Designing an antibody Fv against a Rhizobium toxin

This site on a Rhizobium toxin poses a problem of mixed chemistry. Its largely helical surface carries arginines on one side and glutamates on the other, with aromatic and aliphatic side chains among them. A binder must cover the nonpolar parts without burying charges that have no partner.

The target sequence: MSYRLTRRAADNIREIYRRGTEIFGEAQAEAYHLHLEYVFELIADNPQISPERTEITPPARVHPAGSHLVIYRLKDNGDVIIIAVPNARADWQDNFG

The starting Fv: VH: QVQLVESGGGLIQPGGSLRLSCAASGFTFSKYAMSWVRQAPGKGLEWVSVIKHNGNTYYADSVKGRFTISRDNSKNTLYLQMNSLRAEDTAVYYCARVLVGVIYIMYWGQGTLVTVSS VL: QSALTQPPSASGSPGQSVTISCTGTSSDVDDYTPVSWYQQHPGKAPKLMIYEDKYRPSGVPDRFSGSKSGNTASLTVSGLQAEDEADYYCSSYIEDTNYIVFGGGTKLTVL

In silico complex, binder last:
């Protein structure tokens, strides 16, 4: 199985990396980025690892990754779309309904 | 400290084959994507290929079908198998450590020269 | 394969500012496609100067700045110094294909 990033998810990942380099340094920002990539691949290999959350509009699946969440959906062909990677402490649900 | 050392360059005739190696140290090699970038004499940079940590590979159109990128994580070594070499493949070949999705290359080797000539 | 267009050369006197442009198609450079910039001295490997359009890695002086508008990214080198004489390349990443694209390069001469 494969995954694709939306433009929002790609922007989220780049901003996470940029802020990480400022706060924690390049080495830690790289390690965290590699962890996010690992989680995306885990989801692509196991698309139903997280249940669909119907309180979100439209419904989406939510999986933890460090201090962030990975919000994703399945395409009809089984491929994964990574929709967003918000901070777990943010009001991310406001952007989904 | 991150180090990338390329080797295996040399003079080869058109149609020949050559394998480049890049010895990596100073980081956990198996966790990173690795890339080859080449530069013909007096010309600009051209991306050649990338291999992700999961083994997925991608190639520039100019080398697709002729070049094969591979890695041996037990030896911390990146490879580029180059077949059916042409004069336009003459270049310095750089090994690079890549962070996929963050579209830049912070760490480069010093390069190895491949010359394809009769 | 897509290409990024840079002027082949640029020049300025010590202390002046020079701006190098990098123009692509909408698929290679747009508001969503991050651009990076590399400096290369003769016989040396490239060095990352700017990433994500405008940010500097650790150790790059603040006289190097980047910007992007529409399909054009720009690198500005202010307070020119002799060591800034080098080749400069822009680069972008095509998310859907995993391709990395480089510009043709700009030779910066310090007069």
């Amino acid at each position: 199985m494969s995954y694709r990033l939306t433009r929002r998810a790609a922007d989220n990942i780049r901003e996470i990396y940029r802020r990480g380099t400022e706060i924690f340094g390049e080495a830690q920002a790289e390690a965290y980025h590699l962890h996010l990539e690992y989680v995306f691949e885990l989801i692509a290999d196991n698309p139903q690892i997280s249940p669909e959350r119907t309180e979100i509009t439209p419904p989406a699946r939510v999986h933890p990754a460090g201090s962030h969440l990975v919000i994703y959906r399945l395409k009809d062909n089984g491929d994964v779309i990574i929709i967003a990677v918000p901070n777990a402490r943010a009001d991310w649900q406001d952007n989904f309904g | 400290q991150v180090q990338l050392v390329e080797s295996g360059g040399g003079l080869i005739q058109p149609g020949g084959s050559l394998r480049l190696s890049c010895a990596a140290s100073g980081f956990t090699f198996s966790k990173y994507a690795m890339s080859w970038v080449r530069q013909a004499p007096g010309k600009g940079l051209e991306w050649v290929s990338v291999i992700k940590h999961n083994g997925n590979t991608y190639y520039a159109d100019s080398v697709k079908g002729r070049f094969t990128i591979s890695r041996d994580n037990s030896k911390n070594t990146l490879y580029l198998q180059m077949n059916s070499l042409r004069a336009e493949d003459t270049a310095v070949y750089y090994c690079a450590r890549v962070l996929v999705g963050v579209i830049y290359i912070m760490y480069w080797g010093q390069g190895t020269l491949v010359t394809v000539s009769s | 394969q897509s290409a990024l267009t840079q002027p082949p050369s640029a020049s300025g006197s010590p202390g002046q500012s020079v701006t190098i442009s990098c123009t692509g198609t909408s698929s290679d450079v747009d508001d969503y496609t991050p651009v990076s910039w590399y400096q290369q001295h003769p016989g040396k490997a490239p060095k990352l100067m700017i990433y994500e359009d405008k940010y500097r890695p650790s150790g790059v002086p603040d006289r190097f700045s980047g910007s992007k508008s529409g399909n054009t990214a720009s690198l500005t080198v202010s307070g020119l110094q002799a060591e800034d004489e080098a080749d400069y390349y822009c680069s972008s990443y095509i998310e859907d294909t995993n391709y990395i694209v480089f510009g043709g390069g700009t030779k910066l001469t310090v007069l």

All structures and binding effects here are computed, and none is measured. H: and L: mark the binder's heavy and light chains, and residues without a prefix belong to the target. Numbering runs sequentially along each chain rather than by an antibody scheme. Each step is compared with the reference, the best design so far.

1. Does H:V102I make this a weaker binder? No, it is predicted to be stronger, and becomes the reference. In CDR-H3, H:Val102 rests against Tyr17 and His33. Isoleucine keeps both and reaches Arg14, so its extra carbon probably fills spare room. Elsewhere, H:Tyr107 gains packing and a hydrogen bond with Glu26, while H:Asn54 releases Glu41 and H:Tyr104 leaves Tyr17.

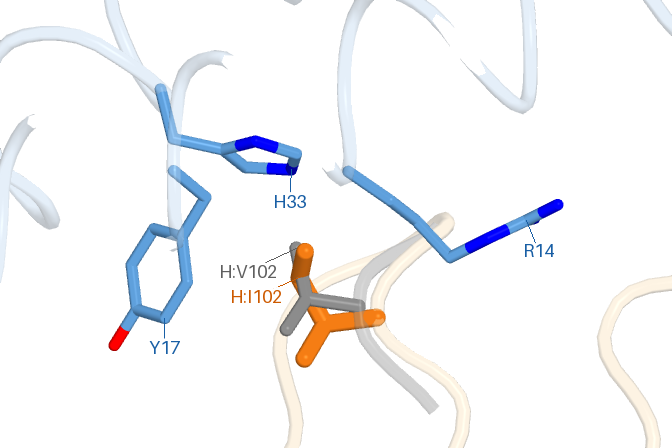
H:V102I beside Arg14, Tyr17 and His33, with the old side chain gray, the new one orange and target residues blue. Only one of the repeated predictions is pictured each time, with dashes for its possible hydrogen bonds; only those that persist from model to model count as bonds in the text.

2. Would the H:G101K variant lose its grip on the target? Yes, its modelled grip loosens, so glycine stays. H:Gly101 in CDR-H3 only grazes Ile13 and Arg14. Lysine lies against Tyr3 and Ile13, and L:Tyr51 and L:Ser58 gain contacts, but H:Tyr107 loses Glu26. A long, charged side chain among these nonpolar neighbours may shift the loop.

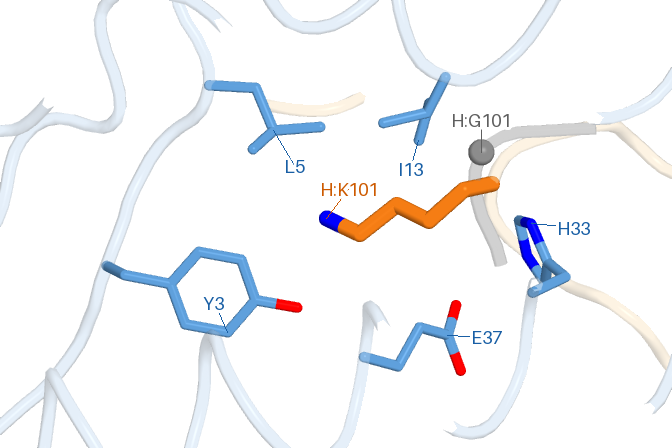
H:G101K with Tyr3, Leu5, Ile13, His33 and Glu37.

3. Is a variant with H:L99V and L:Y32K expected to keep, gain or lose binding? It is likely to lose a great deal, and both are dropped. H:Leu99 in CDR-H3 nestles among Tyr17, Glu30, His33 and Leu34, while L:Tyr32 in CDR-L1 leans on Arg7. The variant has no reliable placement on the target. Valine may be too short and lysine may repel Arg7, but their effects cannot be separated.

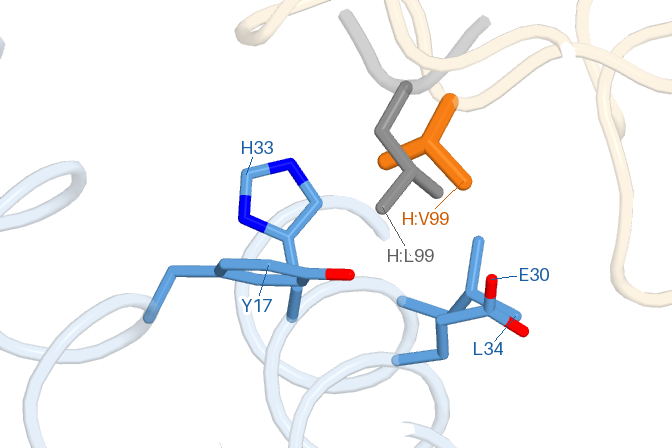
H:L99V with Tyr17, Glu30, His33 and Leu34.

4. Do H:Y32R and L:E52T together do anything to binding? Yes, they weaken predicted binding sharply, and neither is kept. H:Tyr32 in CDR-H1 hydrogen-bonds to Glu30 and covers Leu34, and L:Glu52 in CDR-L2 sits against Arg14. No convincing complex emerges after the change. Losing either the ring over Leu34 or the acid near Arg14 could be responsible.

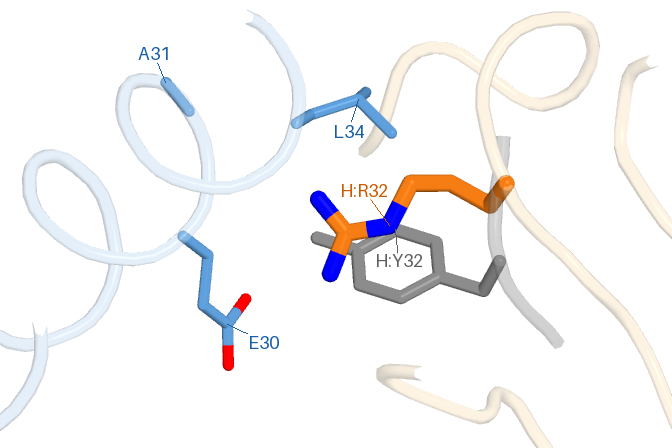
H:Y32R with Glu30, Ala31 and Leu34.

5. Do H:L99W and L:Y32R make a weaker binder? Yes, far weaker in the prediction, so the reference stands. These are the positions from step 3, and the binding geometry is again uncertain. Tryptophan may crowd the leucine's space between Tyr17 and Leu34, and arginine would bring a like charge toward Arg7. Either or both could matter.

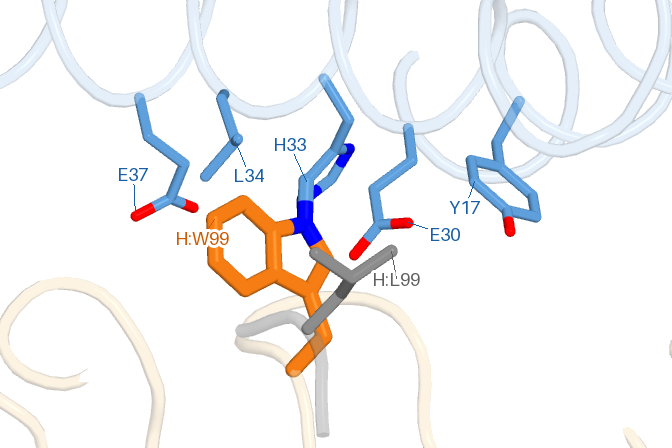
H:L99W with Tyr17, Glu30, His33, Leu34 and Glu37.

6. Would H:I103Y loosen the grip? No, the computed grip stays about the same, and the substitution is not adopted. H:Ile103 in CDR-H3 merely brushes Arg14, and tyrosine finds no lasting contact. The position seems peripheral enough to accept a ring without benefit.

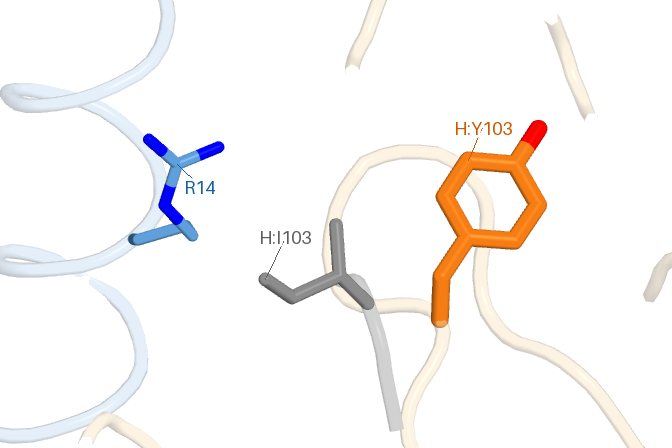
H:I103Y with Arg14.

7. Should L:Y55L keep, gain or lose binding? It is likely to lose binding, so tyrosine remains. L:Tyr55 in CDR-L2 lies against Arg18, and with leucine the Fv has no dependable position. An aromatic face generally suits arginine, although this result alone does not show that a ring is required.

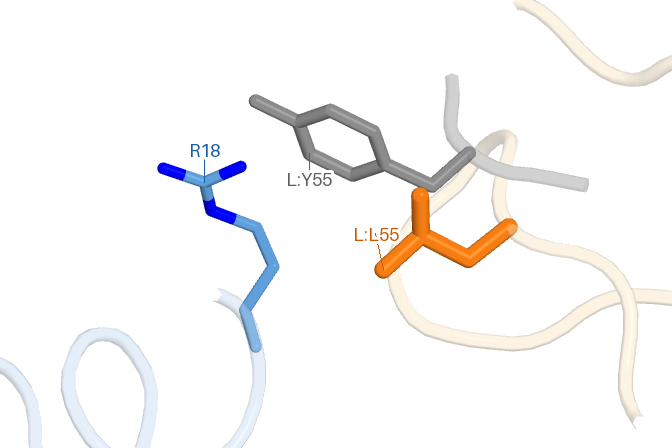
L:Y55L with Arg18.

8. Does combining H:H53K with H:I102V affect binding at all? Yes, predicted binding falls steeply, and both are discarded. H:His53 in CDR-H2 hydrogen-bonds to Glu41, and H:Ile102 touches Arg14, Tyr17 and His33. The variant cannot be placed with confidence, despite offering a positive charge to an acidic patch. Since the starting design accommodates valine, suspicion falls on lysine, but it is not tested alone.

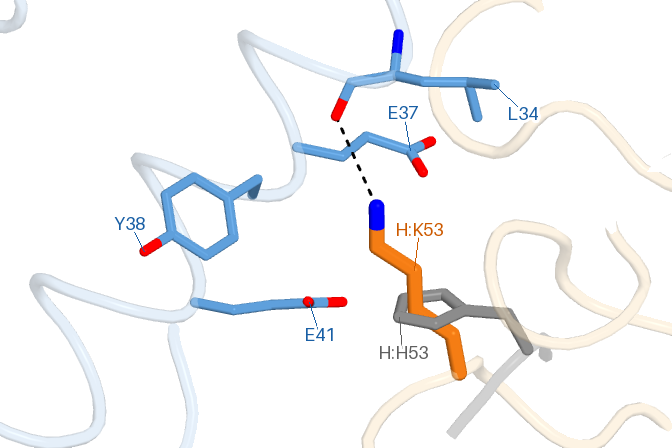
H:H53K with Leu34, Glu37, Tyr38 and Glu41.

9. Is the H:L99P variant a weaker binder? Yes, it is predicted to be much weaker, and leucine stays. No trustworthy arrangement replaces the packing against Tyr17, Glu30, His33 and Leu34. Proline has less reach and constrains the backbone, probably disturbing both the fit and the loop.

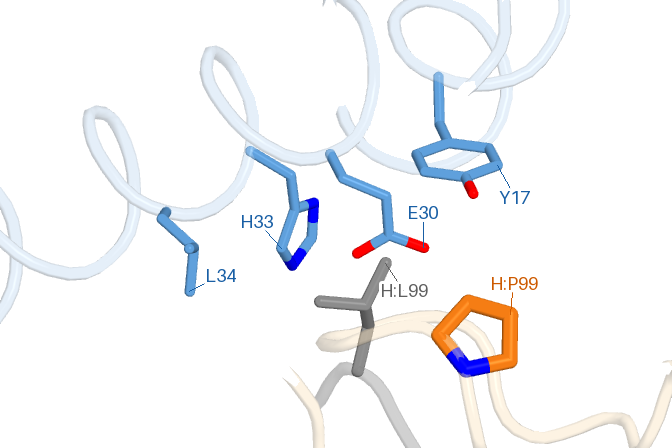
H:L99P with Tyr17, Glu30, His33 and Leu34.

10. Would the Fv lose grip with H:V100I? Yes, its modelled grip loosens greatly, so valine is retained. H:Val100 in CDR-H3 touches Glu37 and makes a backbone hydrogen bond to His33, whereas the isoleucine variant has no clear binding mode. Valine becoming isoleucine helps in step 1, but here the extra carbon may push the backbone away from its partner.

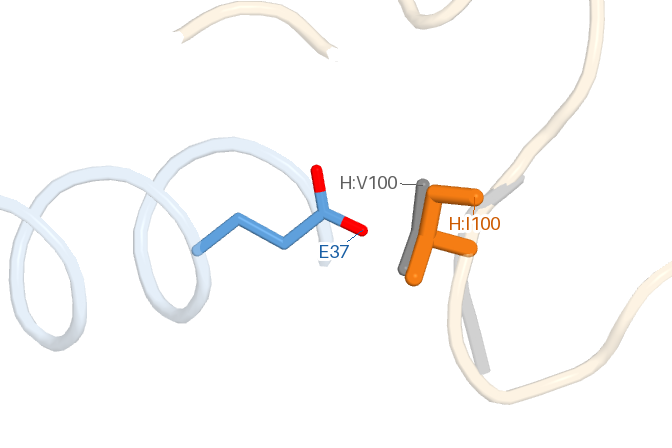
H:V100I with Glu37.

11. Are H:M106R and L:Y51I together expected to keep, gain or lose binding? They are likely to gain, and both enter the reference. H:Met106 in CDR-H3 hardly reaches Glu26, but arginine packs against it and forms a salt bridge. In the framework, isoleucine turns L:Tyr51's marginal contact with Arg18 into packing. Charge pairing and a closer fit are both plausible causes, and neither is isolated.

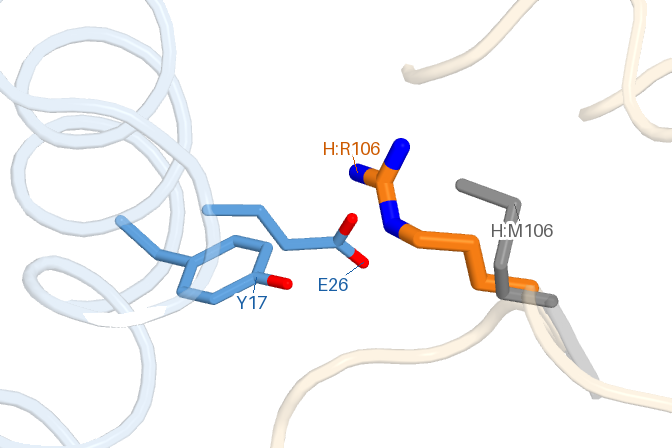
H:M106R with Tyr17 and Glu26.

12. Do L:T33R and L:Y55V do anything to binding? Not really: the pair is about neutral in the prediction and is not carried forward. Neither residue at L:33 in CDR-L1 holds a contact, and valine only skims Arg18. H:Lys52 gains a salt bridge to Glu41 and H:Val100 a backbone hydrogen bond to Glu37, while H:His53, H:Ile103 and H:Tyr107 lose interactions. The ring at L:55 thus appears dispensable in this setting, and the contrast with step 7 is unexplained.

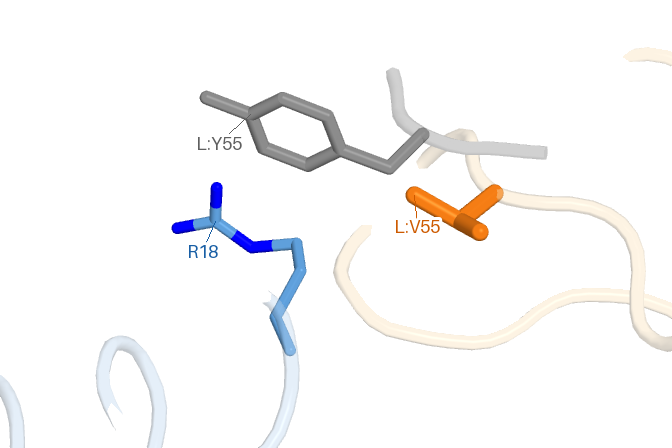
L:Y55V with Arg18.

13. Does H:I105K make a weaker binder? Yes, it is computed to be weaker and is left out. Neither side chain at this CDR-H3 position stays in touch with the target. H:His53 loses Glu41 and H:Ile103 loses Arg14, while H:Val100 bonds to Glu37 and L:Asp30 pairs with Arg7. These exchanges give no clear explanation, though isoleucine may support the loop's shape.

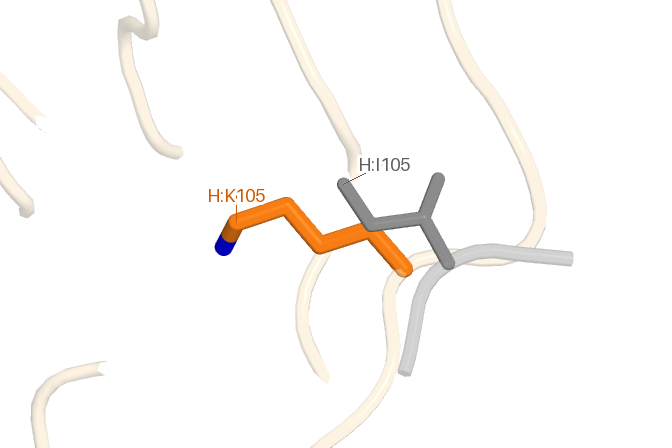
H:I105K, with no target residue close enough to be drawn.

14. Would H:L99F cost the binder its grip? Yes, the predicted grip is far looser, and the reference is unchanged. Phenylalanine is hydrophobic too, yet yields no credible fit among Tyr17, Glu30, His33 and Leu34. Taken with the other replacements, this suggests that leucine's size and shape matter as well as its nonpolar character.

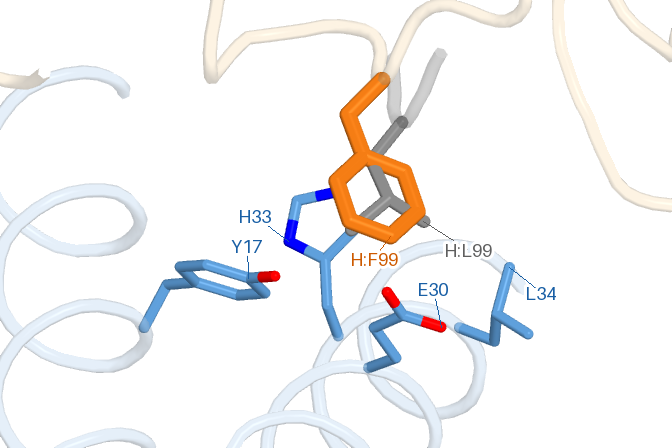
H:L99F with Tyr17, Glu30, His33 and Leu34.

15. Is L:D30T expected to keep, gain or lose binding? It is likely to gain, and joins the reference. L:Asp30 in CDR-L1 forms a salt bridge with Arg7 in the starting design but scarcely meets it in the reference. Threonine makes no persistent contact, so the contacts do not account for the gain.

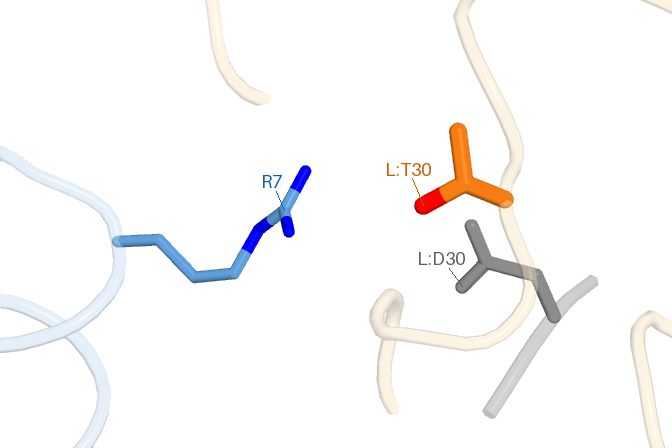
L:D30T with Arg7.

16. Does H:H53Y change binding at all? Yes, it strengthens predicted binding and is kept. Histidine's hydrogen bond to Glu41 gives way to tyrosine packing across Glu37, Tyr38 and Glu41. H:Lys52 now forms a salt bridge with Glu41 and H:Asn54 a hydrogen bond, although H:Lys31 leaves Leu34. The broader ring probably covers this helix better while its neighbours satisfy the charge.

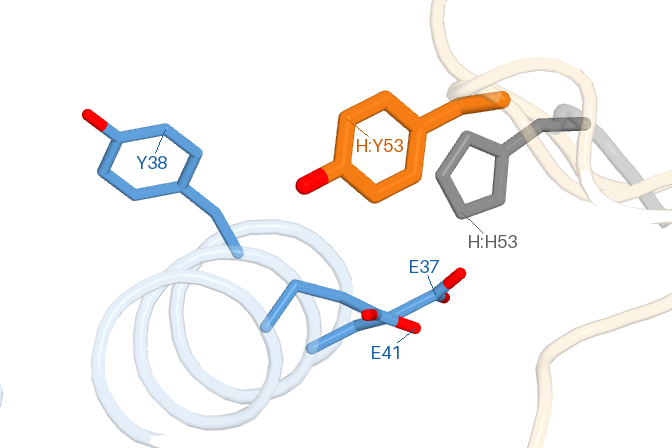
H:H53Y with Glu37, Tyr38 and Glu41.

The best design overall carries H:H53Y, H:V102I, H:M106R, L:D30T and L:Y51I. It is predicted to bind far better than the start, with a confidently modelled interface.

Its sequence: VH: QVQLVESGGGLIQPGGSLRLSCAASGFTFSKYAMSWVRQAPGKGLEWVSVIKYNGNTYYADSVKGRFTISRDNSKNTLYLQMNSLRAEDTAVYYCARVLVGIIYIRYWGQGTLVTVSS VL: QSALTQPPSASGSPGQSVTISCTGTSSDVTDYTPVSWYQQHPGKAPKLMIIEDKYRPSGVPDRFSGSKSGNTASLTVSGLQAEDEADYYCSSYIEDTNYIVFGGGTKLTVL

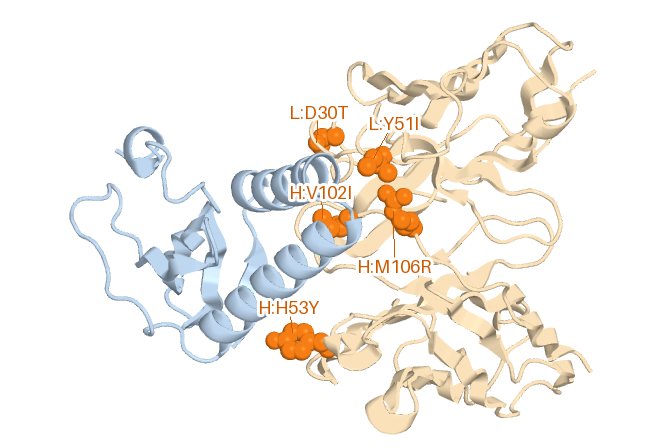
The whole final complex, with the target pale blue, the binder pale orange and side chains that differ from the start as orange spheres.

Against this target, the predictions favor a closely fitted nonpolar CDR-H3 around Tyr17, His33 and Leu34: leucine at H:99, valine at H:100, glycine at H:101 and isoleucine at H:102. Around that core, the favored design meets the glutamates with rings, hydrogen-bond donors and positive charges. H:Tyr32 and H:Arg97 serve Glu30, H:Arg106 and H:Tyr107 serve Glu26, and H:Lys52, H:Tyr53 and H:Asn54 surround Glu41.

The light chain faces the arginines, with L:Tyr32 on Arg7, L:Pro34 and L:Glu52 on Arg14, and L:Tyr55 on Arg18. L:Glu95 and L:Asp96 form salt bridges with Arg7 and Arg4, though neither position is varied here.

The predictions argue against reshaping H:99, enlarging H:100, or putting lysine at H:101 or H:105. Positive charges at H:32, H:53 and L:32 are also suspect, but are tried only alongside other substitutions, so that warning is less certain.